Side-chain swaps in a minibinder against the RanBD1 domain of Brefeldin A resistance protein

The target is the RanBD1 domain of the Brefeldin A resistance protein from Schizosaccharomyces pombe, and its designed partner is an 87-residue minibinder.

Target sequence: TKSTMHQLSDSEIITGEEEEESIFSVRARLYVVADEKKTWKERGQGILKVNVPKQRGSGSGRLLMRNDAVHRVIMNVPLFQGMSKKSLQIASASSGGSANYLKIFVIENGKSVLYAVRVKDNSLAEQLRNHVLEAIPKGGR

Starting binder sequence: GPPSITVEEGFARETKNDYAIVLYAKDKDNKDVTLMVAVKKSTNLGEVRANGELLKVKAIKNGNKLDVEVEDKDGDTSTKTIALNKQ

Predicted structure:
Amino acid sequence: TKSTMHQLSDSEIITGEEEEESIFSVRARLYVVADEKKTWKERGQGILKVNVPKQRGSGSGRLLMRNDAVHRVIMNVPLFQGMSKKSLQIASASSGGSANYLKIFVIENGKSVLYAVRVKDNSLAEQLRNHVLEAIPKGGR
Amino acid sequence: GPPSITVEEGFARETKNDYAIVLYAKDKDNKDVTLMVAVKKSTNLGEVRANGELLKVKAIKNGNKLDVEVEDKDGDTSTKTIALNKQ
């Protein structure tokens, strides 16, 4: 029986998330604190996912975000034991404005980083915060 | 006297050469201060500036935890044991 070359399906393409479940997804604009000037630089916009391992205990959750243009990963941060509500602060851009930003203190690529995630409204910011809290590893006993 | 910075909690990740550390603290006015600092494994020392003050940070690995000491300009210290996450 002759073998034939068959086309790879979309399900055969490895994206790195094959063993993860997204418990929340939201359209967002990502900012990072630039240097000691404490200014925010926009890193991009796209879909932010809160991912957890499909098999509980096989790893930690993470925040993964790809930009819209070329689907380049612009945020890929594991959620660490010891993170808490203090790591996840709801904020607004101005006094009296919508509290639609989530400031996130994380460690990425071996360095501590402060991100701000802008979403459409406060309800989405609160939902994002709650799902990130859900995905934080619970400490050992 | 009491330290200018009192550490309440935090977390860290061990890397090849450093501990990357996030600490949540209070200043003398009970205002929130977040310290983001790298401590070199070779010296167990790092520095971070908060409220215009240069703070010395010492961190020593203790199993899956990190023992952290923050020293202010007057030599007063605040200590805390925090989670140390794998590289």

The site on the target comprises a loop from Phe80 to Ser84, the helical residues Lys86 and Ser87, and strands bearing Phe105 to Ile107 and Ser112 to Leu114. The binder meets it mainly with its own strands. Each step makes one or two swaps in the best design so far. All structures and outcomes come from computational prediction, not measurement, and real binding may differ.

1. Arg13→Phe and Ala83→Asp alter binder strands 1 and 7, where Arg13 rests against target Phe80 and Ile107, and Ala83 against target Gln81. Together they are predicted to yield a far looser binder, and both are discarded. The variant cannot be placed reliably on the target, so its contacts offer no explanation, and neither swap can be blamed alone.

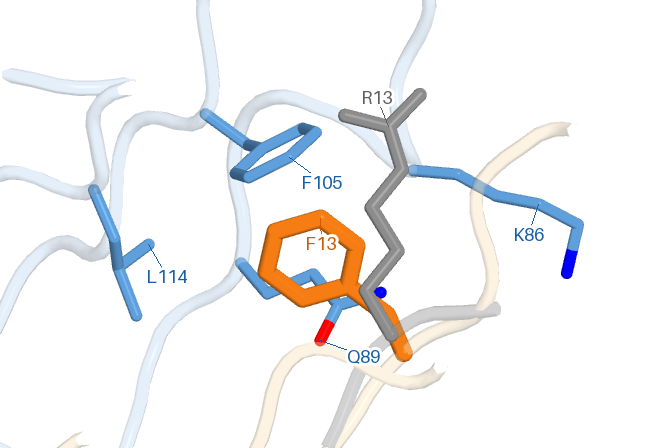
Arg13→Phe, with the old binder overlaid on the new pose, showing the old side chain in gray, the new one in orange, and target Lys86, Gln89, Phe105 and Leu114 in blue. Here and below, any dashes link polar atoms that lie close in one sampled model; the text follows the consensus of the predictions, so the two can differ.

2. Thr34→Leu and Met36→Thr both lie in binder strand 3. Thr34 touches target Phe105, while Met36 spans target Phe105, Ser112, Val113 and Leu114. The pair may render the binder much less potent than the best design so far, and is dropped. Again no dependable binding arrangement emerges. Losing methionine's reach is a plausible cause, although the swaps are not separated.

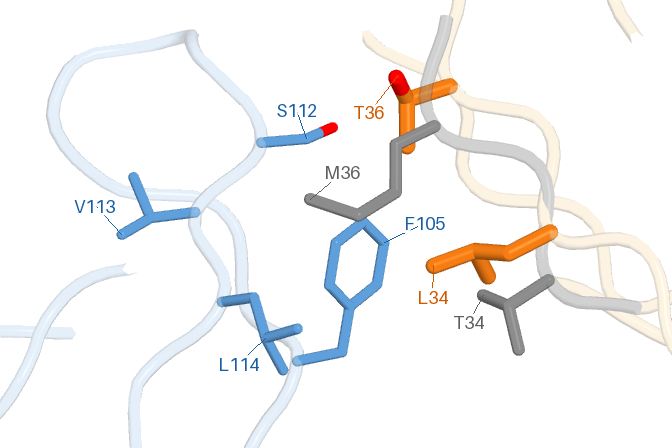
Met36→Thr and Thr34→Leu beside target Phe105, Ser112, Val113 and Leu114.

3. Glu8→Ala replaces a strand 1 residue that forms a salt bridge with target Lys86. For this variant, predicted binding deteriorates, so glutamate stays. Alanine makes no stable contact, binder Tyr24 shifts from target Ser87 to Gln89, and binder Met36 leaves target Phe105. The charge pair probably both attracts the target and helps align the interface.

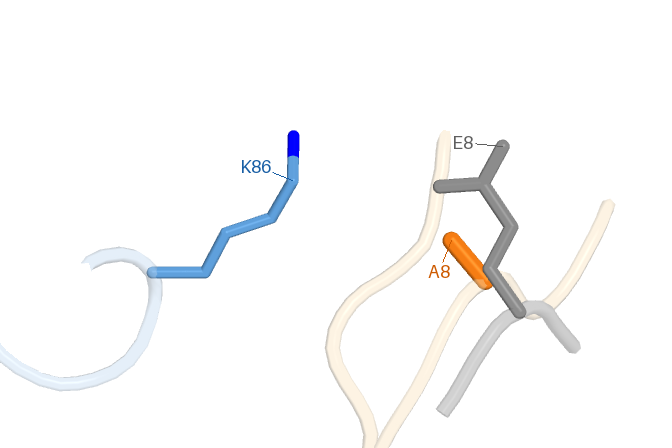
Glu8→Ala beside target Lys86.

4. Met36→Ser shortens the side chain lying across target Phe105 and Ser112 to Leu114. Owing to this swap, the modelled complex weakens greatly, and methionine is retained. Serine only grazes target Ser112. As a lone change, this result suggests that a small polar group cannot replace extended nonpolar packing at position 36.

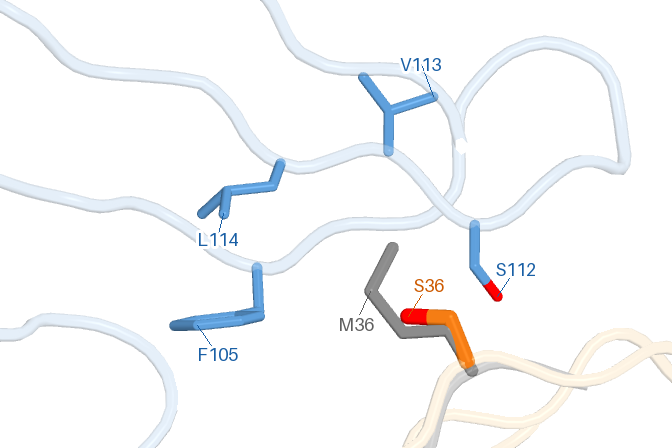
Met36→Ser with target Phe105, Ser112, Val113 and Leu114.

5. Ile21→Leu changes a strand 2 residue that brushes target Ser112, and Met36→Phe replaces the methionine covering the target Phe105 patch. After these swaps, the binder is expected to show a large loss in affinity, and neither is kept. Leu21 makes a backbone hydrogen bond to target Ser112, while Phe36 retains methionine's partners and adds target Glu36. These contacts do not explain the loss.

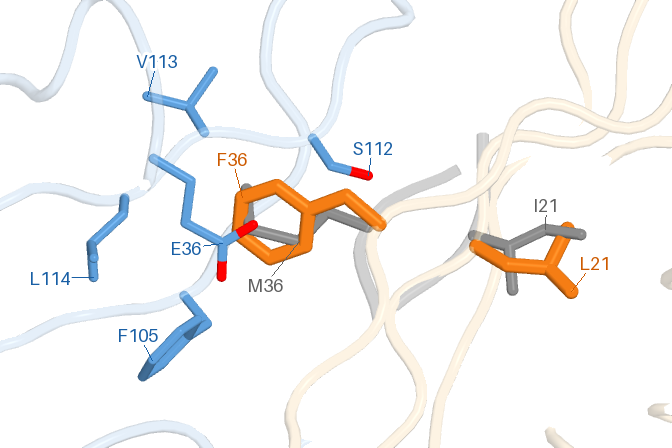
Met36→Phe and Ile21→Leu with target Glu36, Phe105, Ser112, Val113 and Leu114.

6. Val22→Ile enlarges a strand 2 residue that only just reaches target Phe105, Val106, Ile107 and Ser112. The swap yields a binder predicted to be tighter, which becomes the best design so far. Isoleucine packs against those same residues, so its extra carbon probably fills a gap that matters in this version of the interface.

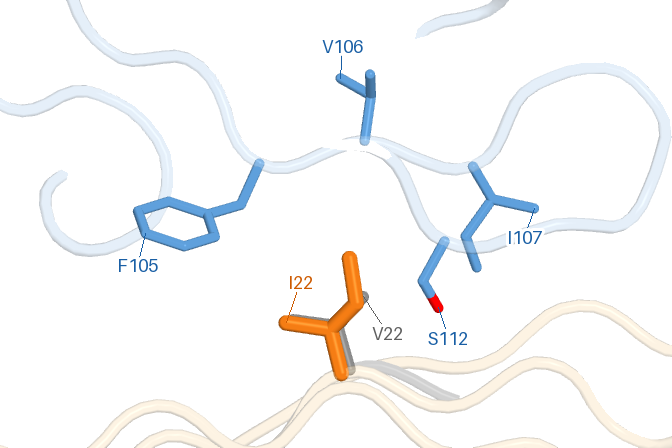
Val22→Ile among target Phe105, Val106, Ile107 and Ser112.

7. Thr34→Val and Met36→Phe replace the strand 3 residues that share target Phe105. In the prediction, they leave the binder about as potent as the best design so far, and they are not adopted. Val34 still meets target Phe105, and Phe36 covers target Phe105, Ser112 and Val113. A ring at position 36 thus seems tolerable here. The contrast with step 5 could reflect either the accompanying swaps or binder Ile22.

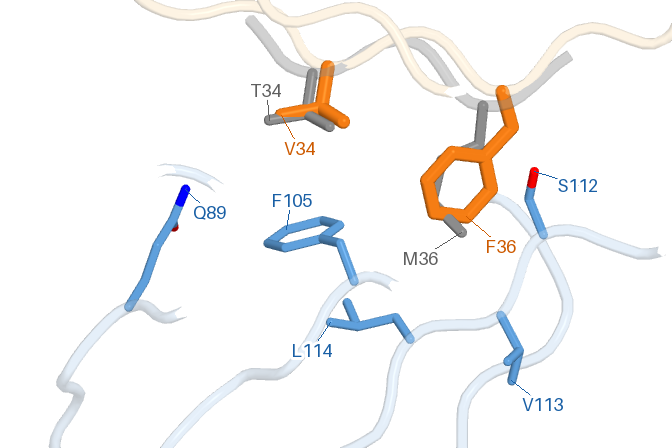
Met36→Phe and Thr34→Val with target Gln89, Phe105, Ser112, Val113 and Leu114.

8. Ala83→Tyr puts a large aromatic group where a methyl touches target Gln81. For this variant, computed binding persists roughly unchanged, and alanine stays. Tyrosine packs against target Gln81, Gly82, Gly140 and Arg141, and hydrogen-bonds to the target backbone from Gly139 to Arg141. Costs elsewhere may cancel these gains: binder Lys80 nears the similarly charged target Arg141, and binder Ile21 loses its backbone hydrogen bond to target Ser112.

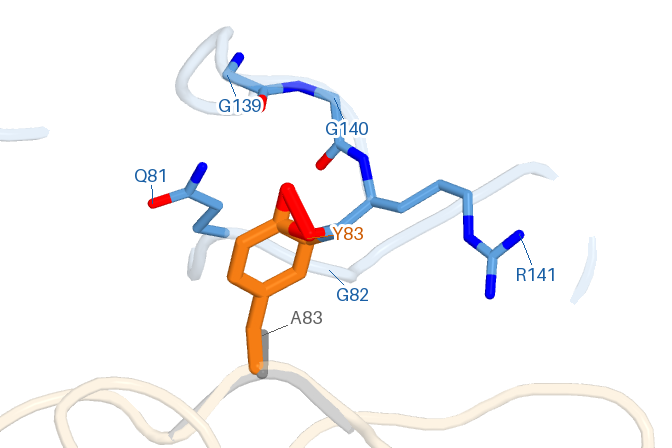
Ala83→Tyr with target Gln81, Gly82, Gly139, Gly140 and Arg141.

9. Met36→Val substitutes a short, branched side chain for the one reaching target Phe105 and Ser112 to Leu114. The predicted complex weakens sharply as a result, and the swap is rejected. Valine keeps target Phe105 and Ser112 but misses Val113 and Leu114, while binder Glu9 loses its hydrogen bond to target Ser84. Position 36 apparently needs length as well as hydrophobicity.

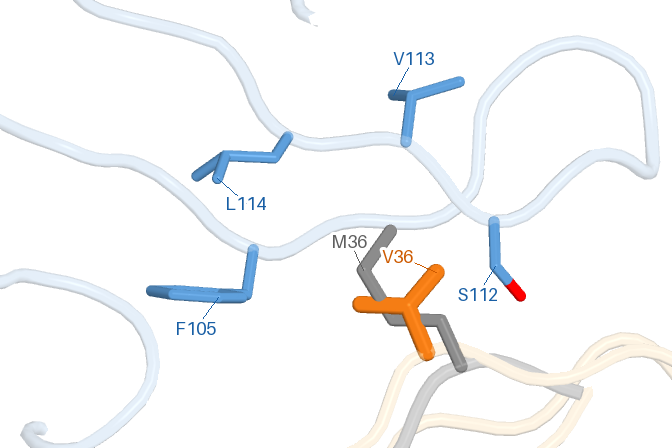
Met36→Val with target Phe105, Ser112, Val113 and Leu114.

10. Ala20→Ile and Val37→Asn alter strands 2 and 3, where Ala20 contacts target Ile107 and Val37 skims target Ser112. Afterwards, expected affinity is about level with the best design so far, which stands. Ile20 adds target Gly110, Lys111 and Ser112, while Asn37 remains peripheral. The added packing may be offset as binder Thr15 leaves target Gly110 and binder Ile21 loses its backbone bond.

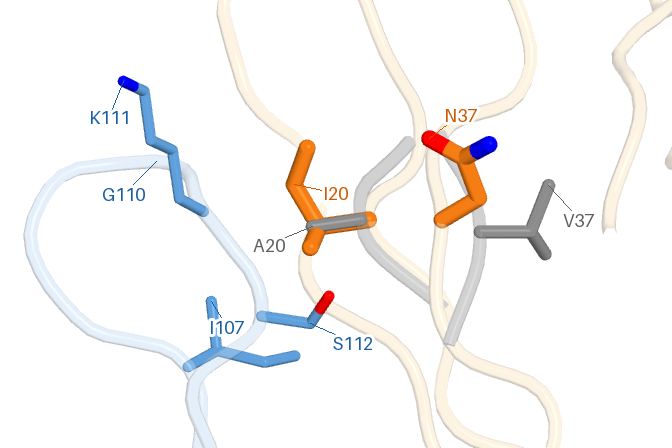
Ala20→Ile and Val37→Asn near target Ile107, Gly110, Lys111 and Ser112.

11. Thr15→Gln changes a loop residue touching target Gly110, and Asn85→Ile changes a strand 7 residue that meets target Phe80 and hydrogen-bonds to the backbone of target Gln81. The pair yields a binder modelled as roughly equivalent, and is not carried forward. The new side chains keep target Gly110 and Phe80, respectively, but the hydrogen bond disappears. It may be dispensable, or balanced by a new one between binder Thr34 and target Gln89.

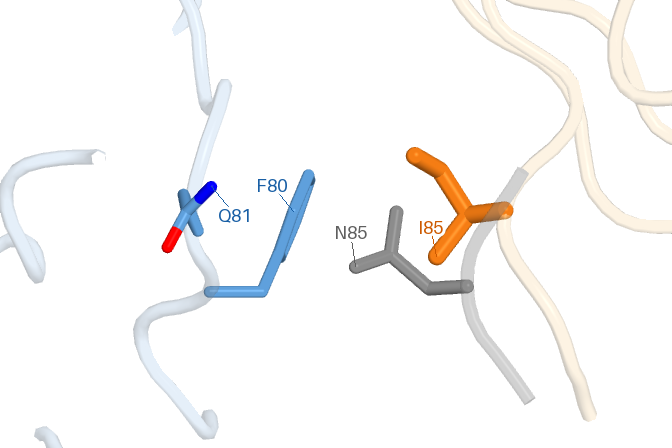
Asn85→Ile beside target Phe80 and Gln81.

12. Tyr24→Phe and Ala83→Phe come together. Tyr24, in strand 2, lies against target Lys86 and Ser87 and hydrogen-bonds to the latter, while Ala83 touches target Gln81. The swaps are predicted to render the binder more potent, and both enter the best design so far. Phe24 gives up the hydrogen bond but adds target Phe105, and Phe83 covers target Gln81, Gly82 and Gly140. Broader packing is the likely benefit, although neither ring can be credited separately.

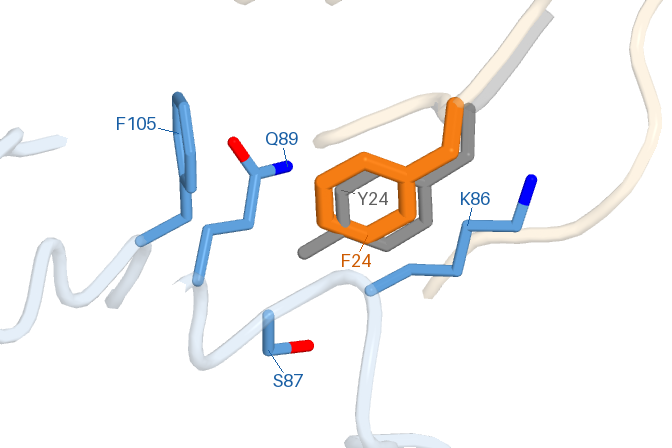
Tyr24→Phe with target Lys86, Ser87, Gln89 and Phe105.

13. Arg13→Gln removes the charge from the side chain lying against target Phe80 and Ile107. For this variant, predicted binding improves, and the swap is kept. Glutamine has the same partners, so contacts alone do not account for the gain. A neutral group may simply cost less to shield from water beside these nonpolar residues.

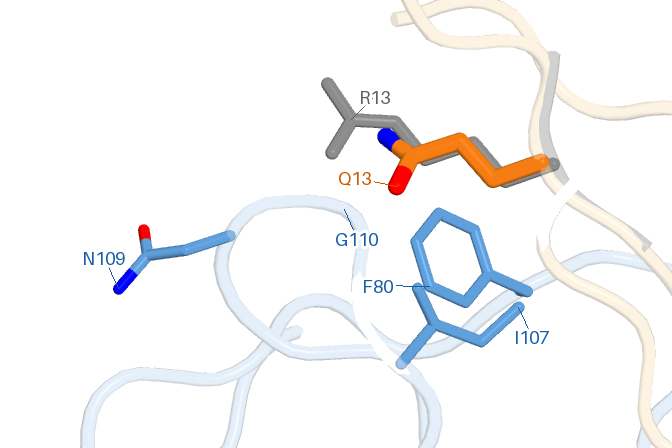
Arg13→Gln with target Phe80, Ile107, Asn109 and Gly110.

14. Ile22→Val reverses step 6, trimming the residue packed against target Phe105, Val106, Ile107 and Ser112. With this swap, the modelled complex stays about as strong as before, and isoleucine remains. Valine again makes only glancing contact, but binder Phe11 gains target Val106 and binder Asp32 forms a salt bridge with target Lys86. These contacts, or the swaps adopted since step 6, may make the extra carbon less important.

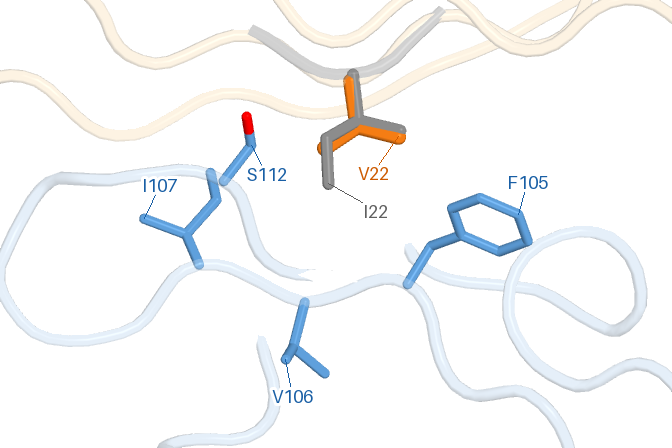
Ile22→Val among target Phe105, Val106, Ile107 and Ser112.

15. Thr34→Trp greatly enlarges a residue touching target Phe105. After the swap, the binder is expected to show near parity in affinity with the best design so far, so threonine stays. Tryptophan keeps that contact and extends to target Lys38 and Leu114. The position appears to accommodate bulk without benefiting from it.

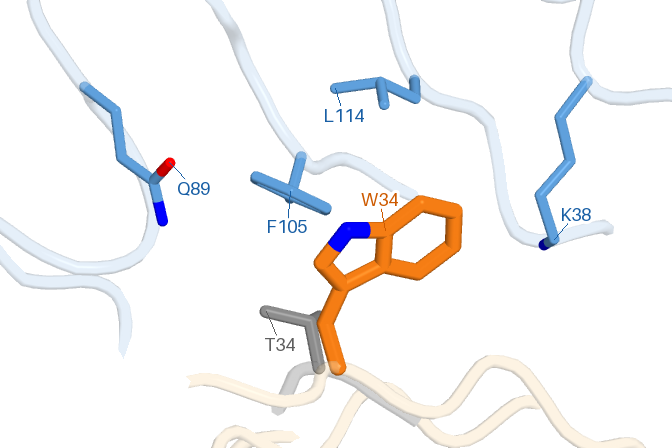
Thr34→Trp with target Lys38, Gln89, Phe105 and Leu114.

The best design overall comes from step 13. It carries Arg13→Gln, Val22→Ile, Tyr24→Phe and Ala83→Phe, has a confidently modelled interface, and is predicted to bind far better than the starting design.

Final binder sequence: GPPSITVEEGFAQETKNDYAIILFAKDKDNKDVTLMVAVKKSTNLGEVRANGELLKVKAIKNGNKLDVEVEDKDGDTSTKTIFLNKQ

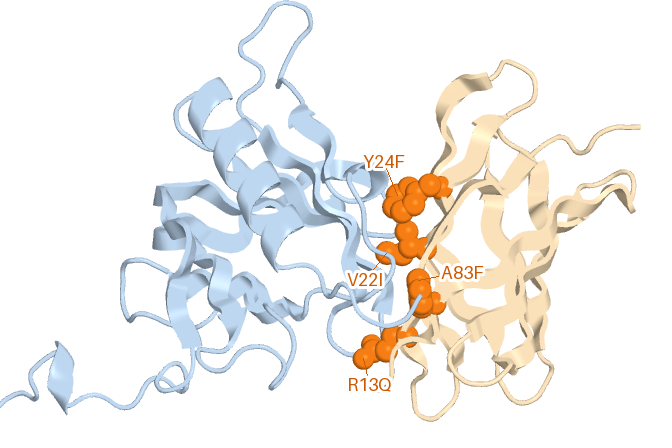
The final complex, with the target in pale blue, the binder in pale orange, and side chains that differ from the start as orange spheres.

Against this target, the predictions favor a largely nonpolar binder face over target Phe80, Phe105 and Ile107. Binder position 36 calls for a long hydrophobic side chain such as methionine, with phenylalanine tolerated in only one of the combinations tried. Binder Phe11 and a neutral Gln13 cover target Phe80 and Ile107. Isoleucine at binder position 22 helps or is neutral depending on its surroundings, and phenylalanines at 24 and 83 are favored as a pair. Beside this packing, binder Glu8 supplies a negative charge for target Lys86.

The changes to avoid are short side chains at binder position 36, removal of the acid at position 8, and the combination of Phe13 with Asp83. Larger residues at binder positions 15, 20 and 34 bring no predicted gain in the variants tried, so touching more of the target is not sufficient in itself.